# A helical minibinder against the PH domain of MRCK beta

The binder covers a surface on the PH domain of human serine/threonine-protein kinase MRCK beta that is formed by two stretches of chain. One is a lysine-rich loop leading into a strand, and the other is a loop with helical residues on either side.

Target sequence: GTAYKGHVKVPKPTGVKKGWQRAYAVVCDCKLFLYDLPEGKSTQPGVIASQVLDLRDDEFSVSSVLASDVIHATRRDIPCIFRVTASLLGAPSKTSSLLILTENENEKRKWVGILEGLQS

Starting sequence of the 75-residue minibinder: NMSLRERLNYYYKRFMKLAPIALKLASGSQRKRVLLIRNYTIDLVKDAESEEDLKEAIDYVMDPVEIVEEIIASQ

This is the structural model for those sequences.
């Protein structure tokens, strides 16, 4: 079942405008599903995940970030950012590193706690 | 009374004035970080079109200003 889910922000894709974009993240069945949120005020995530990370991967890691590591984030936001590194589902040789910005430090701690609990 | 574009321009101009001074004073990884922040800031400001973009850019650019001010003040 679902271990945790919620609204987050992630960096905009390379080749698009700079900044952060809204997304919806779901941790379920040792996978991290990331869904785009349509433009506007909708809270309904898209039907198809834009990325799925395999958290059973041996290279799976979660960490906090330093200001020196994330030039596109304000120093105010740094305490609310964590990084997830894992292989894309179905592609064990393709590791992805995903930065996730939460609303506040309490939300970051909840996400990180859940993800660290999945590490073996 | 200031528009979002005017507010953004105020902070951006201040950053662009101070960044070269900070770069002359910064060294090593600090210098590299300032160069990356400058390139990112230029693109962010250049690409800002919508009201939402402008608000996001204003919120971001204040941090680069503070960073370069701190480098200058620490010398």
């Amino acid at each position: 079942g679902t271990a945790y889910k919620g609204h987050v922000k992630v960096p905009k894709p390379t080749g698009v405008k700079k900044g952060w974009q809204r997304a919806y993240a779901v941790v379920c069945d040792c996978k991290l599903f990331l869904y785009d949120l349509p433009e506007g005020k909708s809270t309904q995530p898209g039907v198809i995940a834009s990325q799925v990370l395999d958290l059973r991967d041996d290279e799976f890691s979660v960490s906090s970030v330093l200001a020196s590591d994330v030039i596109h984030a304000t120093r105010r936001d740094i305490p609310c950012i964590f990084r997830v590194t894992a292989s894309l589902l179905g592609a064990p040789s393709k590791t992805s590193s995903l930065l996730i910005l939460t609303e506040n430090e309490n939300e970051k701690r909840k996400w990180v706690g859940i993800l660290e609990g999945l590490q073996s | 009374n200031m528009s979002l574009r005017e507010r953004l321009n105020y902070y951006y101009k201040r950053f662009m004035k101070l960044a070269p001074i900070a770069l002359k004073l910064a060294s090593g990884s600090q210098r590299k970080r300032v160069l990356l922040i400058r390139n990112y800031t230029i693109d962010l400001v250049k690409d800002a079109e919508s009201e939402e973009d402008l608000k996001e850019a204003i919120d971001y650019v204040m941090d680069p200003v503070e960073i370069v001010e701190e480098i200058i003040a620490s010398q």

Every structure and binding outcome here comes from prediction, and none from measurement. Each candidate is made from the working design, the best so far, and compared with it. Mutations are always in the binder, and target residues are marked as such.

## Helices 2 and 3 of the binder

The first candidate has threonine in place of Asp43 and tyrosine in place of Glu56, and is predicted to be deleterious. It removes a negative charge from each of helices 2 and 3. Neither it nor the starting design can be placed reliably on the target, so no contact explains the result.

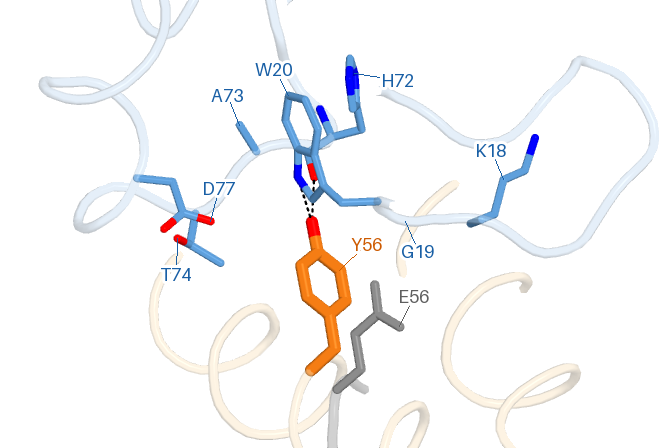
Tyrosine (new, orange) in place of Glu56 (old, gray), with target residues including Gly19, Trp20 and His72 in blue. The close-ups each come from a single predicted structure, whose polar contacts are dashed; the text follows the consensus of the predictions, so the two can differ.

Phenylalanine in place of Arg33, with arginine in place of Glu66, is also predicted to be deleterious. Helix 2 trades a positive charge for an aromatic ring, while a charge on helix 3 is reversed. The binding mode remains unresolved, and neither mutation can be singled out.

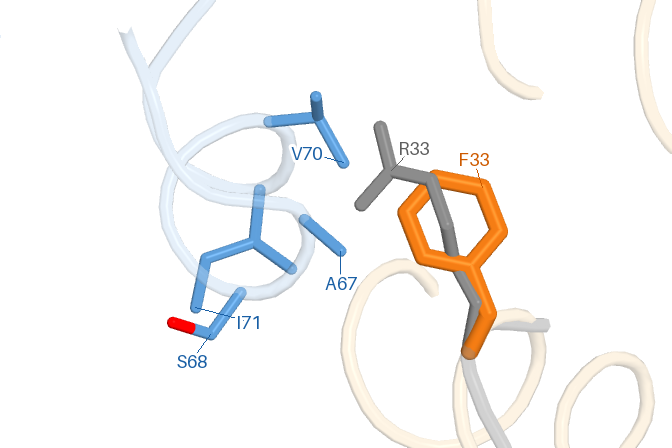
Phenylalanine in place of Arg33, with target Ala67, Ser68 and Ile71.

With threonine in place of Leu44 and tryptophan in place of Ile67, the predicted effect is deleterious. One aliphatic side chain, on helix 2, becomes smaller and more polar, and another, on helix 3, becomes much bulkier. There is still no dependable interface to interpret, and the starting sequence remains the working design.

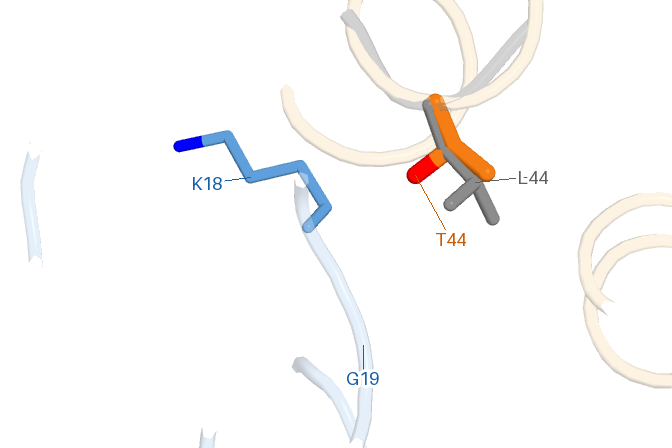
Threonine in place of Leu44, with target Lys18 and Gly19.

Tyrosine in place of Arg33, together with valine in place of Ile67, is predicted to be slightly beneficial. The binder now takes a defined position, with Tyr33 resting against target Ala67 and Val67 grazing target Arg75. A ring may suit the small target alanine better than a charged arginine does, although phenylalanine here brings no gain when paired with Arg66. Both mutations enter the working design.

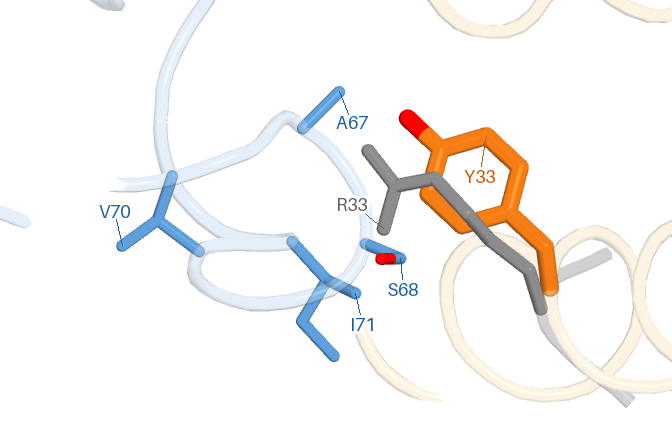
Tyrosine in place of Arg33, with target Ala67, Ser68 and Ile71.

## Around target Ile71 and the lysine-rich loop

Isoleucine in place of Leu36 is predicted to be deleterious. The leucine, on helix 2, lies against target Ile71, whereas the mutant has no reliable placement. Since the two side chains are equal in size, this hydrophobic contact may depend on shape, with isoleucine branching too close to the backbone.

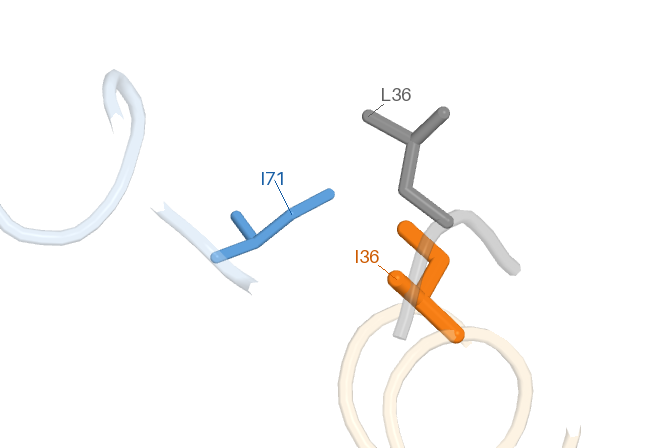
Isoleucine in place of Leu36, with target Ile71.

A candidate carrying glutamate in place of Asp53 and isoleucine in place of Val65 is predicted to be neutral. On helix 3, Asp53 forms salt bridges with target Lys12 and Lys17, while Val65 has no lasting target contact. Conserved charge and hydrophobicity may explain the tolerance, but the binding mode becomes uncertain, and neither mutation is kept.

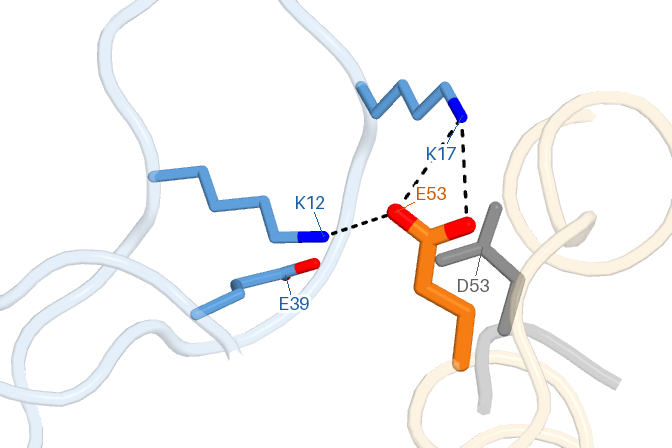
Glutamate in place of Asp53, with target Lys12, Lys17 and Glu39.

For glutamine in place of Asp47 and tyrosine in place of Val67, the prediction is again neutral. Asp47, on helix 2, only brushes target Lys17 and Lys18, as Val67 does target Arg75, so there may be little to lose. The new contacts cannot be assigned, and the working design stands.

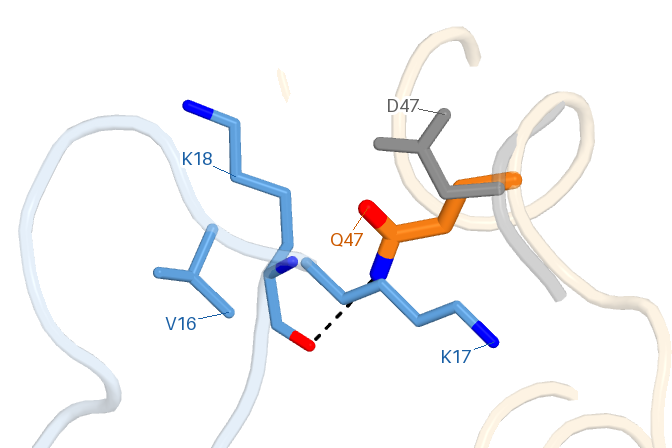
Glutamine in place of Asp47, with target Val16, Lys17 and Lys18.

Alanine in place of Pro20, combined with serine in place of Asp43, is predicted to be deleterious. Pro20, on helix 1, makes no persistent target contact, whereas Asp43 lies against target Lys18. The candidate has no well-defined placement. Losing an acid beside a lysine is a plausible cause, but a change in the shape of helix 1 is also possible.

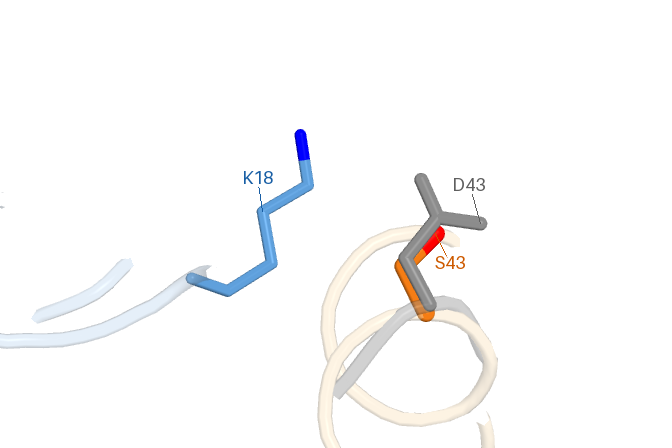
Serine in place of Asp43, with target Lys18.

Glutamate in place of both Asp47 and Val67 is predicted to be neutral and is not retained. The original residues make only glancing contacts with target Lys17, Lys18 and Arg75. Long acidic side chains could in principle reach these basic groups, but the modelled complex is too uncertain to show any pairing.

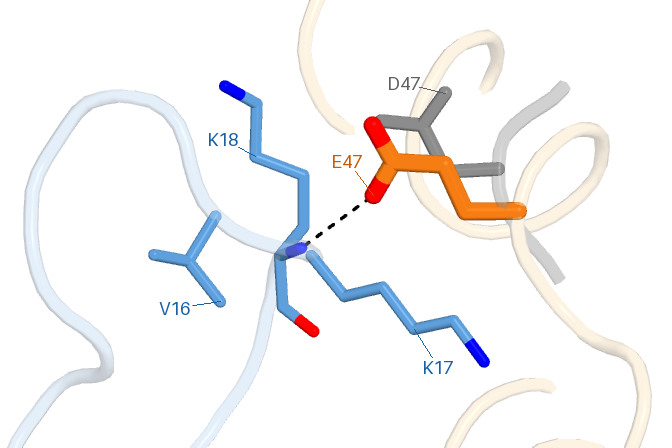
Glutamate in place of Asp47, with target Val16, Lys17 and Lys18.

Arginine in place of Tyr33, a return to the starting residue, is predicted to be deleterious. The ring that covers target Ala67 is removed, and the binder loses its defined position. Because Val67 stays, this candidate isolates position 33 and supports a preference for tyrosine over arginine.

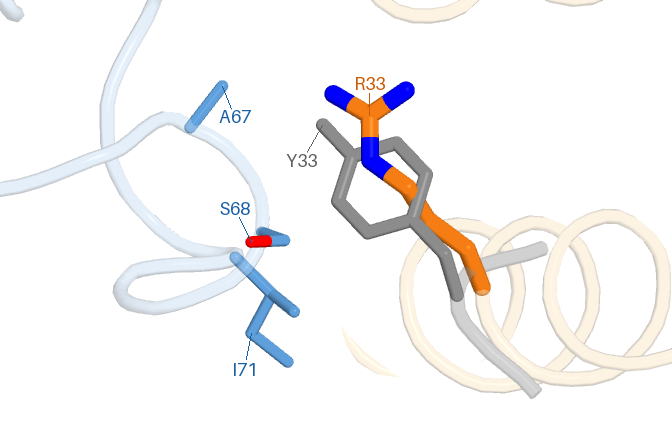
Arginine in place of Tyr33, with target Ala67, Ser68 and Ile71.

## The backbone of the target loops

Asparagine in place of Glu49, with lysine in place of Pro64, is predicted to be strongly beneficial. Position 49, in a binder loop, skims target Lys17 both before and after. Pro64 has no stable target contact, but Lys64 hydrogen-bonds to the backbone of target Ala73, and binder Tyr40 gains packing against target Ile71. Removing a proline may also make helix 3 more regular. The contacts point to position 64, though the mutations are not tested separately. Both are carried forward.

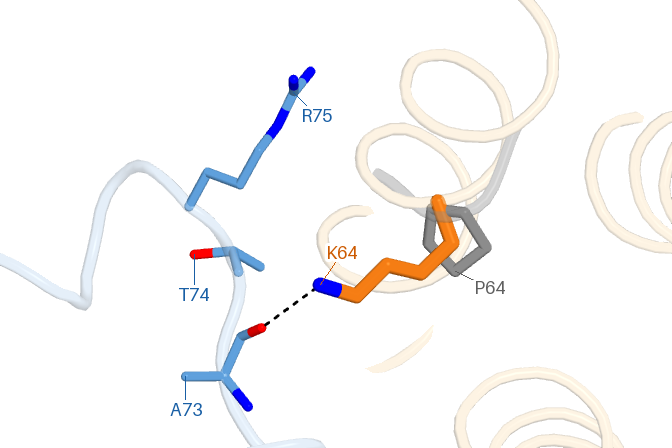
Lysine in place of Pro64, with target Ala73, Thr74 and Arg75.

With serine in place of Tyr40, the predicted effect is deleterious. From helix 2, the tyrosine spans both target loops, packing against their Lys18, Ile71 and His72 and hydrogen-bonding to the backbone of target Gly19. Serine offers only a hydrogen bond to target His72. Binder Glu56 gains packing against target Gly19, but binder Tyr33, Asp43 and Asp47 lose theirs against target Ser68, Lys18 and Lys17, respectively. The ring therefore seems to help seat the whole helix.

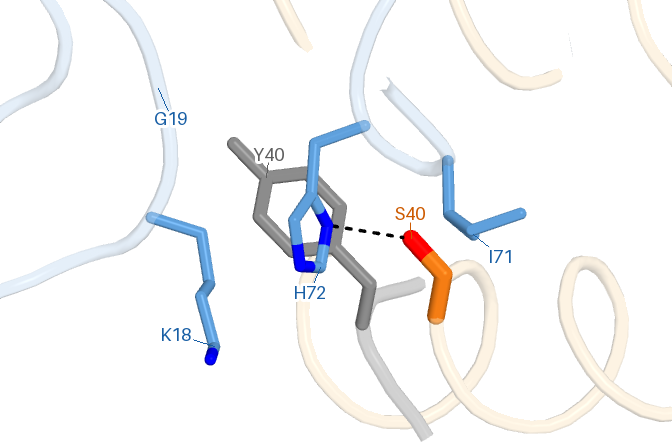
Serine in place of Tyr40, with target Lys18, Gly19, Ile71 and His72.

Glutamine in place of Leu44 and histidine in place of Glu56 are together predicted to be deleterious. Leu44 rests against target Lys18, whereas glutamine contacts target Lys17 and hydrogen-bonds to its backbone. Histidine lies against target Gly19 but lacks the hydrogen bond from Glu56 to the backbone of target Trp20. Binder Tyr40 also shifts from target Lys18 and Gly19 toward target Val16 and Lys17. The new contacts apparently do not make up for the original arrangement.

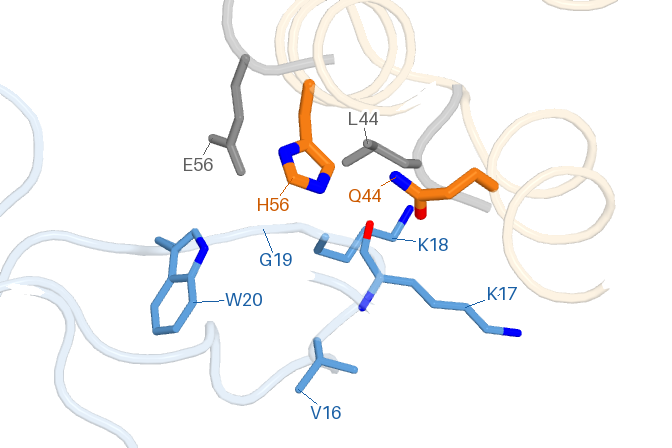
Histidine in place of Glu56 and glutamine in place of Leu44, with target Val16 through Trp20.

## Charged edges and the aromatic centre

The candidate with arginine in place of binder Lys17 and glutamate in place of Asp53 is predicted to be beneficial, and becomes the working design. Neither residue at position 17, on helix 1, engages the target steadily. Glu53 preserves the salt bridges with target Lys12 and Lys17, and the backbone of binder Asp47 gains a hydrogen bond to target Lys17. The longer acid may let this loop settle better, but it is neutral in its earlier pairing with Ile65, so the credit is uncertain.

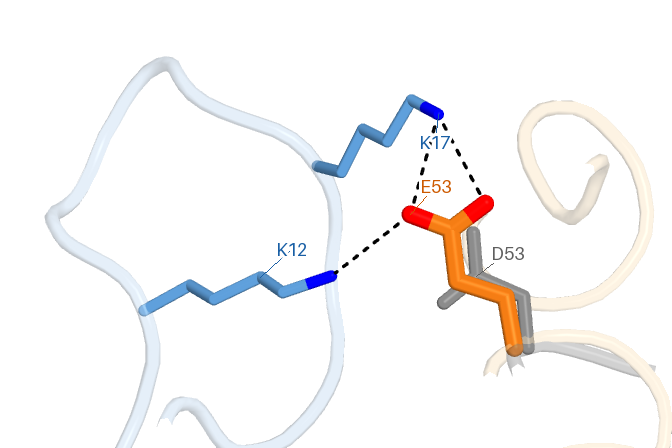
Glutamate in place of Asp53, with target Lys12 and Lys17.

Serine in place of Tyr33, alongside glutamine in place of Tyr40, is predicted to be strongly deleterious. Tyr33 now packs against target Ser68 and Ile71, and serine holds neither contact. Gln40 still meets target Lys18 and His72, but loses target Ile71 and the hydrogen bond to target Gly19. The backbone hydrogen bond from binder Asp47 also disappears. Uncovering the hydrophobic target Ile71 at both positions probably contributes to the large decline.

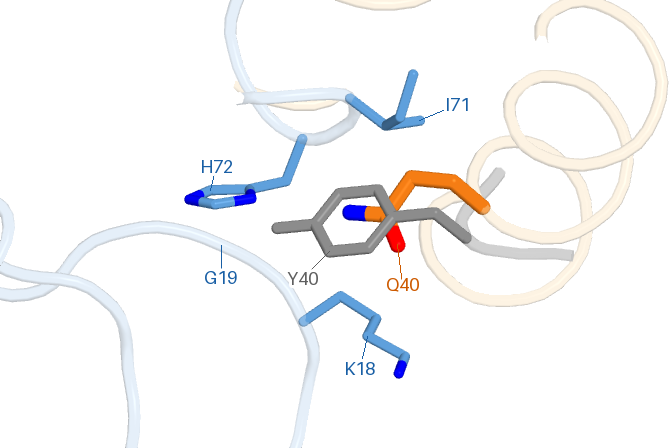
Glutamine in place of Tyr40, with target Lys18, Gly19, Ile71 and His72.

For serine in place of Leu44 and glutamine in place of Asp63, the prediction is strongly deleterious. Asp63, on helix 3, sits against target Thr74 and Arg75, forming a salt bridge with the arginine and a hydrogen bond to its backbone. Glutamine lacks the charge, and serine lacks the nonpolar surface that Leu44 presents to target Lys18. The binder can no longer be positioned with confidence, and either loss could be responsible.

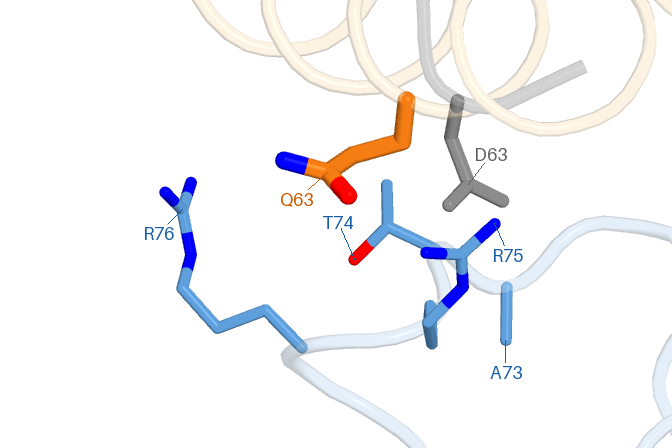
Glutamine in place of Asp63, with target Ala73, Thr74 and Arg75.

Phenylalanine in place of Ile37, with leucine in place of Tyr60, is predicted to be strongly deleterious. On helix 2, Ile37 fits against target Ile71, which the larger ring hardly contacts. On helix 3, leucine lies along target His72, Ala73 and Thr74 but cannot reproduce the tyrosine's hydrogen bond to the backbone of target Ile71. Binder Tyr40 and Asp43 also lose their packing against target Lys18, with Tyr40 moving toward target Lys17. Hydrophobic character alone appears insufficient here.

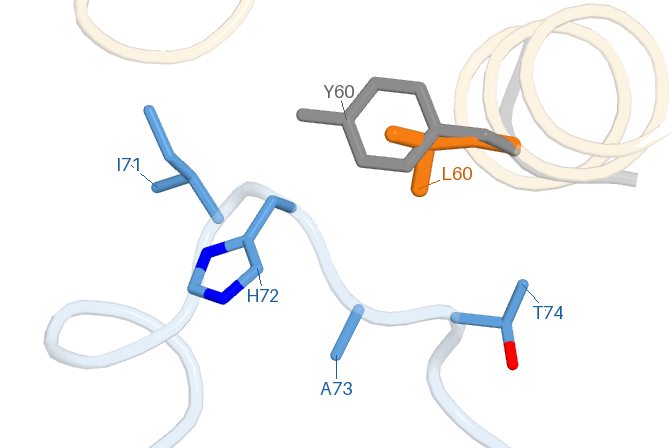
Leucine in place of Tyr60, with target Ile71 through Thr74.

## The rim near target Lys17 and Arg75

Aspartate in place of Asn49 is predicted to be slightly beneficial, and is kept. Both loop residues only graze target Lys17, so direct contacts do not explain the gain. Longer-range attraction to the lysine-rich loop is possible, although the earlier large gain accompanies removal of a glutamate here, so charge may not be the whole explanation.

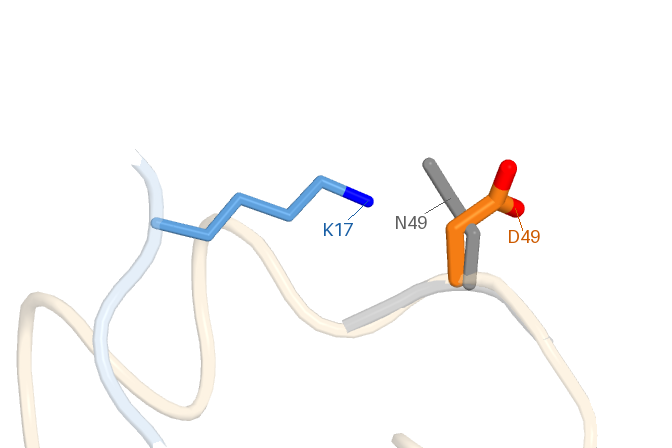
Aspartate in place of Asn49, with target Lys17.

Isoleucine in place of Val67 is predicted to be neutral. Either side chain lies against target Arg75, suggesting room for the extra carbon. Binder Asp47 loses its backbone hydrogen bond, and binder Glu53 and Tyr60 lose packing against target Lys17 and Thr74, respectively, without an evident net cost. The working design keeps valine.

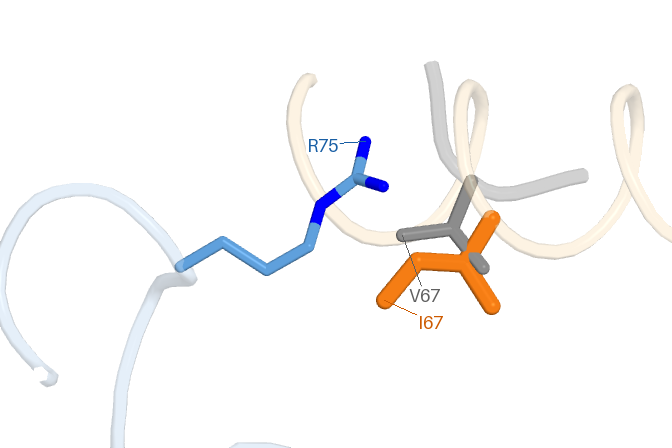
Isoleucine in place of Val67, with target Arg75.

## The interface as a whole

The best design carries Arg17, Tyr33, Asp49, Glu53, Lys64 and Val67. Together these mutations are predicted to be strongly beneficial relative to the start, and the interface is modelled with confidence.

Final sequence: NMSLRERLNYYYKRFMRLAPIALKLASGSQRKYVLLIRNYTIDLVKDADSEEELKEAIDYVMDKVEVVEEIIASQ

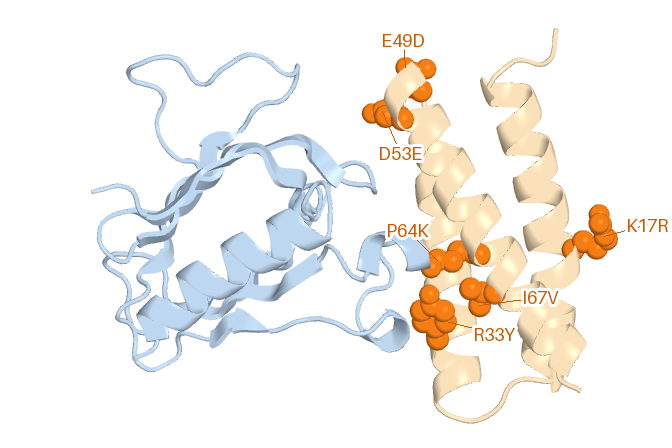
The final complex, with the target pale blue, the binder pale orange and the side chains that differ from the start as orange spheres.

The predictions favor a binder with a closely fitted aromatic and aliphatic centre. On helix 2, Tyr33, Leu36 and Ile37 surround target Ile71, Tyr40 bridges the two target loops, and Asp43 and Leu44 lie along target Lys18. On helix 3, Glu56, Tyr60 and Lys64 supply hydrogen bonds to the backbone of target Trp20, Ile71 and Ala73, respectively. Tyrosine appears to suit positions 40 and 60 because it combines a broad packing surface with a hydroxyl.

At the basic edges, the favored design presents acids: Glu53 to target Lys12 and Lys17, and Asp63, Glu66 and Glu70 to target Arg75. Their individual contributions are not isolated. Binder position 67 accepts valine or isoleucine, and position 49 slightly prefers aspartate to asparagine.

The predictions disfavor arginine at binder position 33, isoleucine at 36 and serine at 40. On the less direct evidence of paired mutations, they also argue against proline at 64, polar replacements for Leu44, extra bulk at 37, leucine at 60 and removal of the acids at 43, 56, 63 and 66.